Substitutions in a minibinder against a cupin domain protein

The target is an (S)-ureidoglycine aminohydrolase cupin domain-containing protein from Pseudomonadota, possibly a single domain of it.

Target sequence: MTDASVSDISGIVDFAVATPELTHSKPAPDRLLAGTPEQKTRNFFSDSTGQFFAGTWESTPGKWRVRYAESEFCHILRGQVHIEDERGNGRTFQTGDSFVVPAGFIGTWHVKVPTLKLYAIFEAASK

Starting binder, 74 residues: MRRSRRRLSRRARRRFRLRIRRRLRRYLILMRDALSDAERDAIEAMIERLEAAPDDLTEAEEEEIEEFADENVP

This is the structural model for those sequences.
Amino acid sequence: MTDASVSDISGIVDFAVATPELTHSKPAPDRLLAGTPEQKTRNFFSDSTGQFFAGTWESTPGKWRVRYAESEFCHILRGQVHIEDERGNGRTFQTGDSFVVPAGFIGTWHVKVPTLKLYAIFEAASK
Amino acid sequence: MRRSRRRLSRRARRRFRLRIRRRLRRYLILMRDALSDAERDAIEAMIERLEAAPDDLTEAEEEEIEEFADENVP
């Protein structure tokens, strides 16, 4: 008999019914560039190796520096963000858009309006 | 009682250190933007130390990493 969370449908993590811990955060002061963004993360799944995570993230408006050691899939459920690289080249993503921020990306996130996203994150074991 | 783990077998000590590494990586990844550059660098150094030569950690190094994780990481 296997663990119920692993062997059958109950092992599938359904974001509509699961109740993960709600984590509050804000960008560190040395990353913050504008506004007073306040963030909430609901991490619905972490794999047993500690390399894969999936959940939801939301933020109020603000701008901060980011440095990615991991790859992140993002789907914007509601809102708008502008992402720029270190050269100042950027893209705006909004409700319904999907994108990946690859490991090694350095730049800024600018949340233009209250934004909610789905995420999946992967980090390779040795870097 | 909490010190009884320090007399664990070599295999049990390795499993314990790997669990701490996973806790630190989860924290680093999920709190990415909320950590200062100094905090990220410190945590990355702890993870690197645990990954590169886990059997070579001194007792002092293990205690320092464990205390950090217990104080800062859920």

The target's site combines a hydrophobic patch around Phe53 and Ile121 with charged residues including Asp30, Arg31, Arg67 and Glu70. The binder meets it with two helices and their connecting loop. Structures and outcomes here are computed rather than measured, so each effect on binding is at best a reasonable guess. Each mutant is made from the best design so far, called the parent.

The first mutant carries P74R, at a terminal proline with no steady target contact. Computed binding is about unchanged. Arg74 forms a salt bridge with target Glu21, while binder Met31 loses contact with target Thr23. The starting design remains the parent.

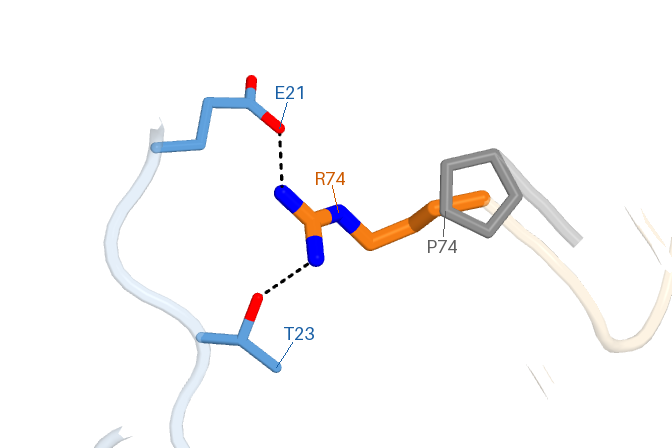
P74R near target Glu21 and Thr23, with the old side chain gray, the new one orange and target residues blue. The close-ups each come from a single predicted structure, whose polar contacts are dashed; only those that persist from model to model count as bonds in the text.

Next come L30F, S36T and R40E. Leu30 in helix 1 rests on target Asn43 and Phe53, and loop residue Ser36 grazes target Ala28, Asp30 and Arg31. Arg40 in helix 2 lies near the target's like-charged Arg31 and Arg67, packing against the latter and hydrogen bonding to its backbone. The mutant roughly matches the parent in silico and is dropped. Phe30 adds target Thr41 and Tyr119, Thr36 meets target Asp30, and Glu40 pairs with both arginines. Lost bonds from binder Arg32 to target Tyr68 and Glu72 may offset these gains.

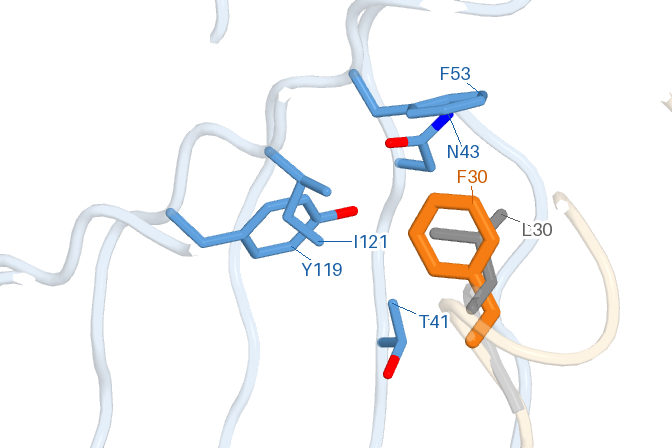
L30F among target Thr41, Asn43, Phe53, Tyr119 and Ile121.

S36T is then tried alone, replacing the same loosely engaged serine. Predicted binding holds level, and the parent stays. Thr36 leans on target Asp30, apparently to little effect.

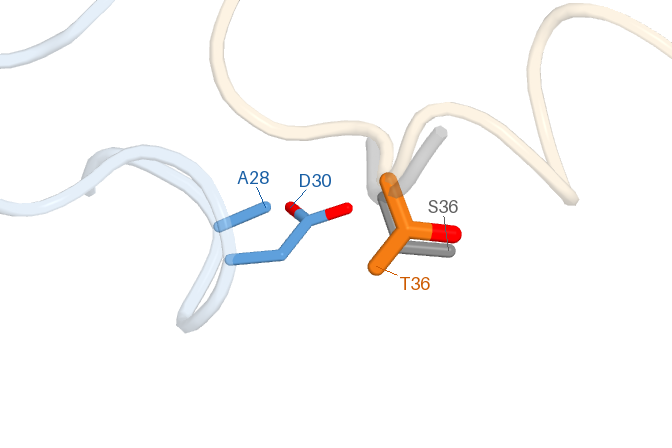
S36T beside target Ala28 and Asp30.

L35M changes a loop leucine whose backbone hydrogen bonds to target Arg31. No real change in binding is predicted, so leucine stays. Methionine makes the same bond, which needs no particular side chain.

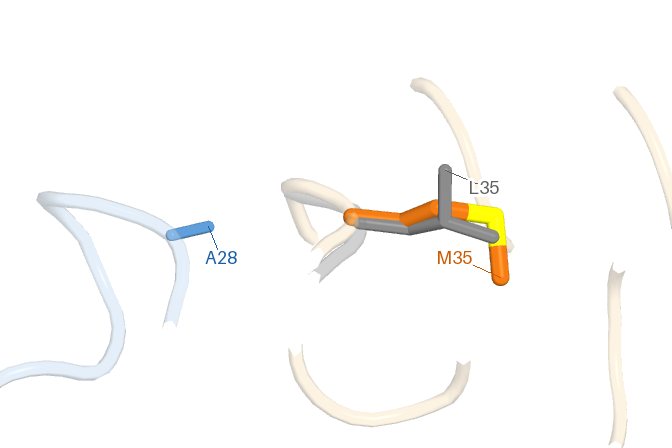
L35M beside target Ala28.

Another mutant combines R26G, I29F and S36T. In helix 1, Arg26 hydrogen bonds to target Ser46 and lies on target Phe53, and Ile29 touches target Phe53, Ile121 and Glu123. Ser36 makes only glancing contacts. This mutant outperforms the parent in silico, and all three substitutions carry forward. Gly26 hardly reaches the target, Phe29 contacts target Phe53, Glu70 and Glu123, Thr36 meets target Asp30, and binder Arg25 settles against target Gly50. Since S36T alone is neutral, the gain probably comes from position 26, position 29 or both.

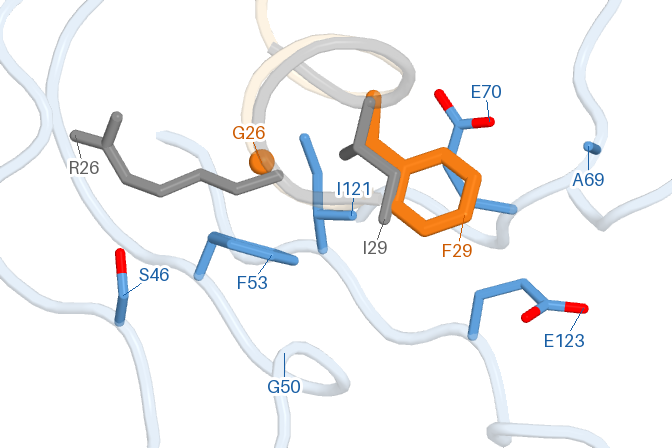
I29F and R26G with target Ser46, Phe53, Glu70, Ile121 and Glu123.

G26Q, T36N and A52W follow. Gly26 skims target Phe53, Thr36 rests on target Asp30, and Ala52 in helix 2 brushes target Lys127. Computed binding barely moves, and none is kept. Gln26 restores contacts with target Ser46 and Phe53, Asn36 touches the target only lightly, and Trp52 finds no stable partner. The effects may be small or may cancel.

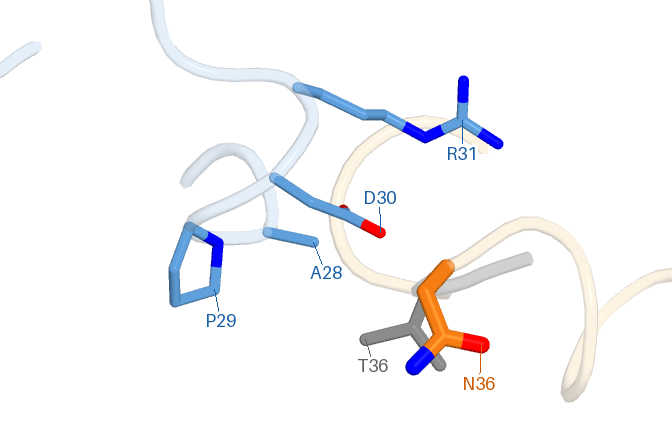
T36N near target Ala28, Pro29, Asp30 and Arg31.

R40Q replaces the arginine that sits by target Arg31 and bonds to the backbone of target Arg67. It is predicted to boost binding and joins the parent. Gln40 keeps the backbone bond and packing, and adds a hydrogen bond to target Arg31. Binder Leu28 and Phe29 also reach target Ala69. Glutamine likely relieves charge repulsion while preserving contacts that the earlier glutamate gave up.

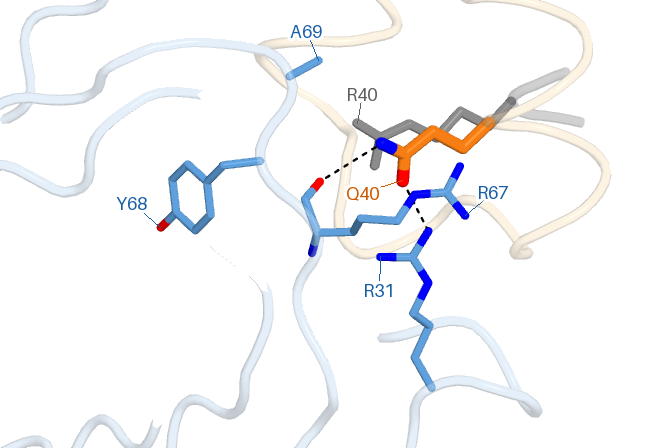
R40Q with target Arg31, Arg67, Tyr68 and Ala69.

F29I swaps out the ring that now touches target Phe53, Ala69, Glu70, Ile121 and Glu123. Computed binding goes down sharply, so Phe29 stays. Isoleucine misses target Ala69 and Glu70, and binder Arg25 loses hydrogen bonds to the target backbone at Gly50 and Glu123. The smaller, branched side chain seems unable to span the patch.

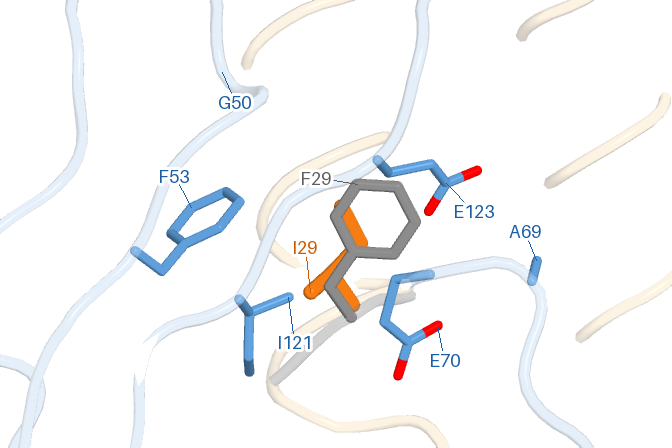
F29I against target Phe53, Ala69, Glu70, Ile121 and Glu123.

A52E alters an alanine with no lasting target contact in this parent. The mutant is expected to bind about equally well and is set aside. Glu52 gains a backbone hydrogen bond to target Lys127, a terminal residue perhaps too mobile to matter.

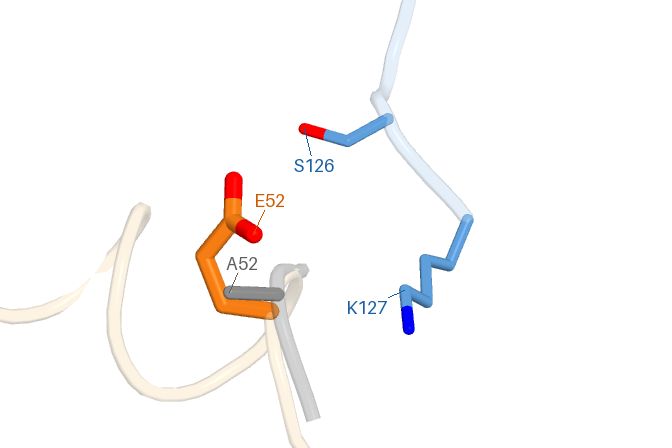
A52E near target Ser126 and Lys127.

L30Y, Q40E and D41E arrive together. Leu30 sits on target Asn43, Phe53 and Tyr119, Gln40 bonds to target Arg31 and Arg67, and Asp41 forms a salt bridge with that same Arg67. The mutant underperforms badly in silico and is discarded. Tyr30 adds target Thr41, Glu40 trades its hydrogen bonds for salt bridges, and Glu41 disengages. Binder Leu28 and Phe29 lose target Ala69. A looser hold around target Arg67 and Ala69 is plausible, but no single substitution can be blamed.

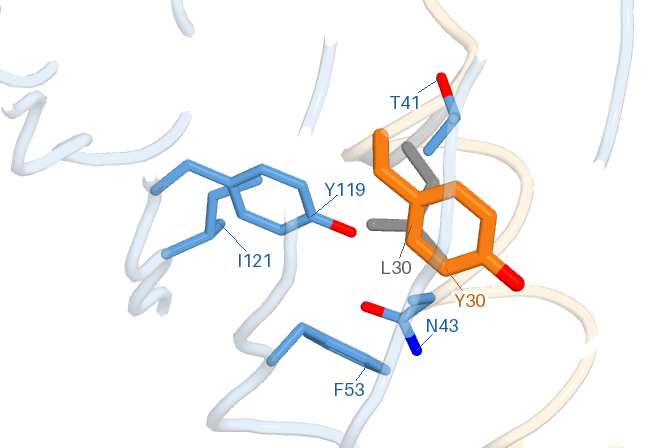
L30Y among target Thr41, Asn43, Phe53, Tyr119 and Ile121.

The next set is A34S, L35Q and E44I. Ala34 grazes target Ser25 through Ala28, Leu35 bonds through its backbone to target Arg31, and Glu44 in helix 2 pairs with target Arg67. The mutant is expected to be a stronger binder and becomes the parent. Ser34 and Gln35 repeat the old contacts, while Ile44 gives up the salt bridge and just brushes target Ala69. Binder Asp37 and Gln40 gain hydrogen bonds to target Arg67, so the benefit may be indirect. Its source among the three is unresolved.

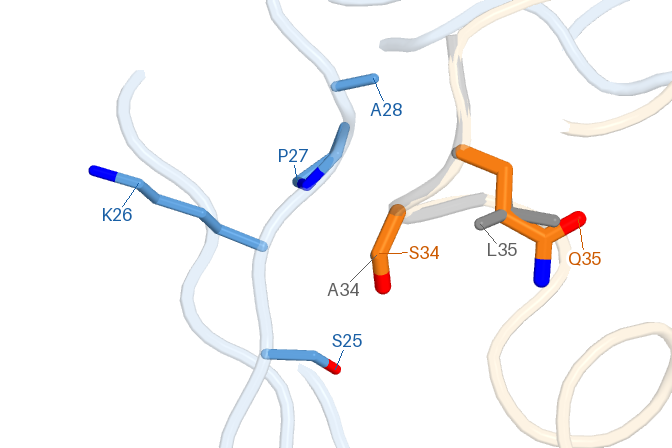
A34S and L35Q beside target Ser25, Lys26, Pro27 and Ala28.

F29V replaces the ring lying across target Phe53, Ala69, Glu70, Ile121 and Glu123. It is predicted to diminish binding and is not kept. Valine retains all but target Ala69, and binder Arg32 comes off target Arg67. Shorter reach is again the likely cause.

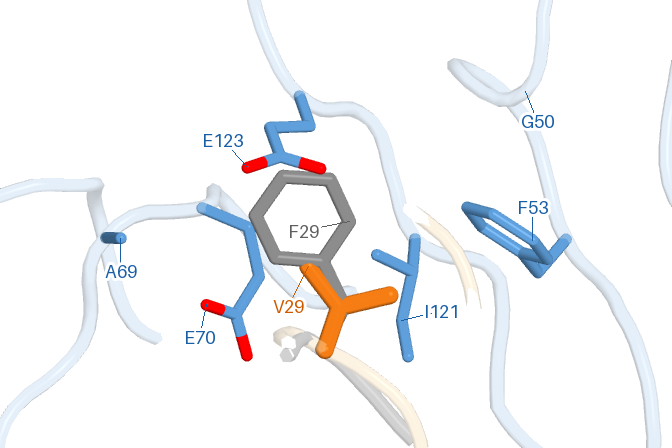
F29V against target Phe53, Ala69, Glu70, Ile121 and Glu123.

G26R returns arginine to where glycine skims target Phe53. Computed binding goes down, and glycine stays. Arg26 packs against that ring, but binder Arg22 loses contact with target Ser48 and Gly50, and binder Arg25 loses its bond to the latter. Since glutamine is tolerated here in a combined mutant, arginine's length or charge may be what unsettles its neighbors.

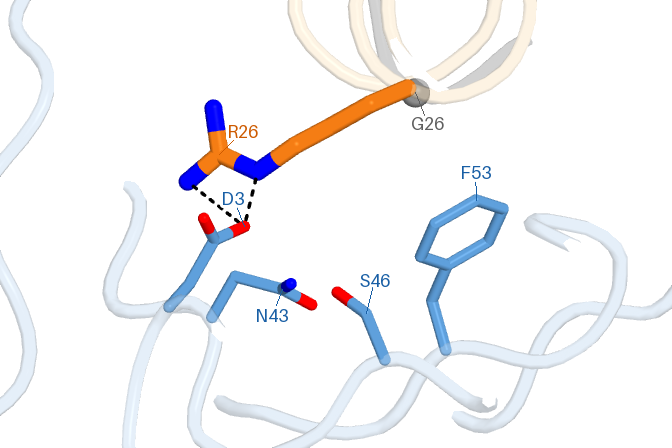
G26R near target Asp3, Asn43, Ser46 and Phe53.

F29I, Q35L and I44R change the ring on the target's Phe53 patch, the loop residue bonded to target Arg31, and the isoleucine brushing target Ala69. The mutant underperforms in silico, leaving the parent in place. Ile29 loses target Ala69 and Glu70, Leu35 keeps the backbone bond, and Arg44 pairs with target Glu123. The new salt bridge apparently cannot make up for the missing ring.

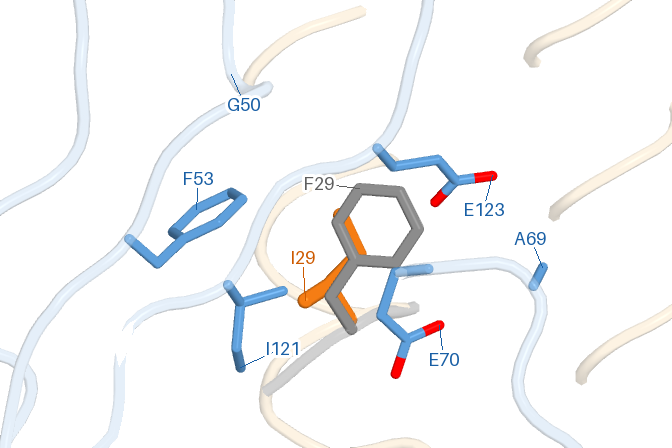
F29I with target Gly50, Phe53, Ala69, Glu70 and Ile121.

F29I and Q35L are also combined with E39Q. Phe29 and Gln35 start from the same contacts, and Glu39 in helix 2 has no steady partner. This mutant is expected to be a much weaker binder and is dropped. Ile29 holds only target Phe53 and Glu123, contacts at positions 35 and 39 are unchanged, and binder Arg32 loses target Arg67 and Tyr68. Losing the ring probably contributes, though the other substitutions may too.

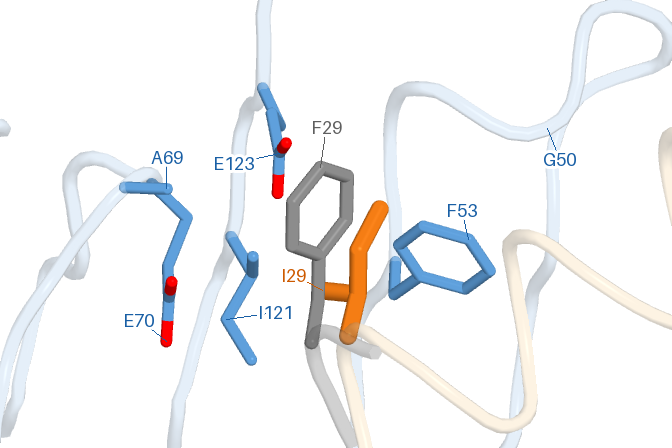
F29I near target Phe53, Ala69, Glu70, Ile121 and Glu123.

F29R, D33A and D41Y come next. Phe29 covers the hydrophobic patch, Asp33 hydrogen bonds to target Trp64 and, backbone to backbone, to target Ala28, and Asp41 pairs with target Arg67. Computed binding falls steeply, and the parent stands. The mutant cannot be placed reliably on the target, so its contacts are unknown. Removing several anchors at once is a plausible cause.

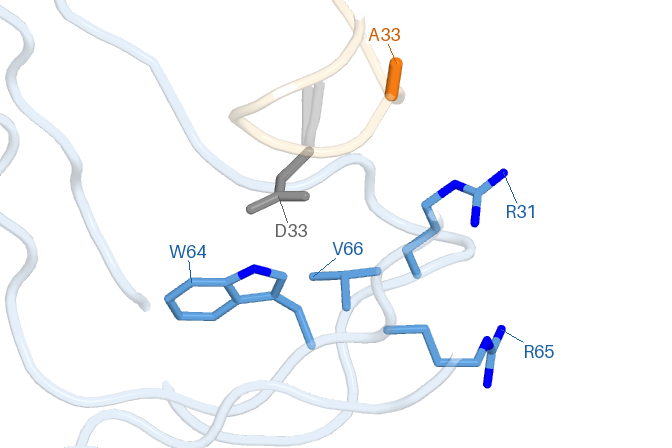
D33A with target Arg31, Trp64, Arg65 and Val66.

The best design carries R26G, I29F, A34S, L35Q, S36T, R40Q and E44I. It far outperforms the starting binder in silico, with a confidently predicted interface.

Final sequence: MRRSRRRLSRRARRRFRLRIRRRLRGYLFLMRDSQTDAEQDAIIAMIERLEAAPDDLTEAEEEEIEEFADENVP

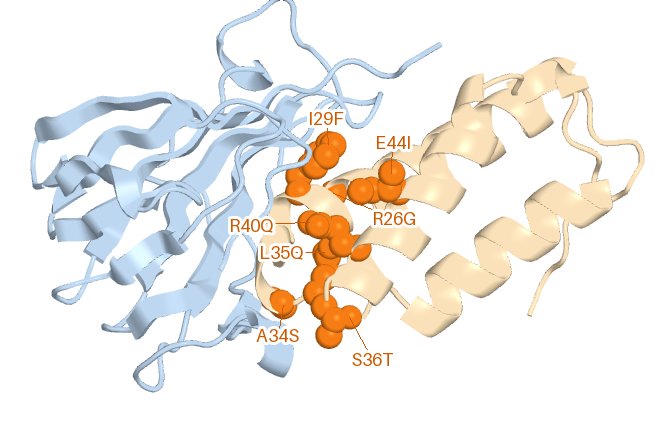
The final complex, with the target pale blue, the binder pale orange and side chains that differ from the start as orange spheres.

The predictions most clearly favor phenylalanine at binder position 29, spanning target Phe53, Ala69, Glu70 and Ile121, and neutral, hydrogen-bonding glutamine at 40, beside target Arg31 and Arg67. Glycine suits position 26. The modelled interface also rests on hydrophobic Leu30 against target Phe53, Arg32 paired with target Glu70 and Glu72, Asp33 at target Trp64, and acidic Asp37 and Asp41 facing the target's arginines, although none of these is varied alone. Binder positions 35, 36, 52 and 74 tolerate the single substitutions tried.

The predictions disfavor smaller branched residues at 29, arginine at 26 or 40, and combinations that strip contacts around target Arg67 through Ala69. An added salt bridge does not reliably improve predicted binding, so each new contact needs weighing against what neighboring residues lose.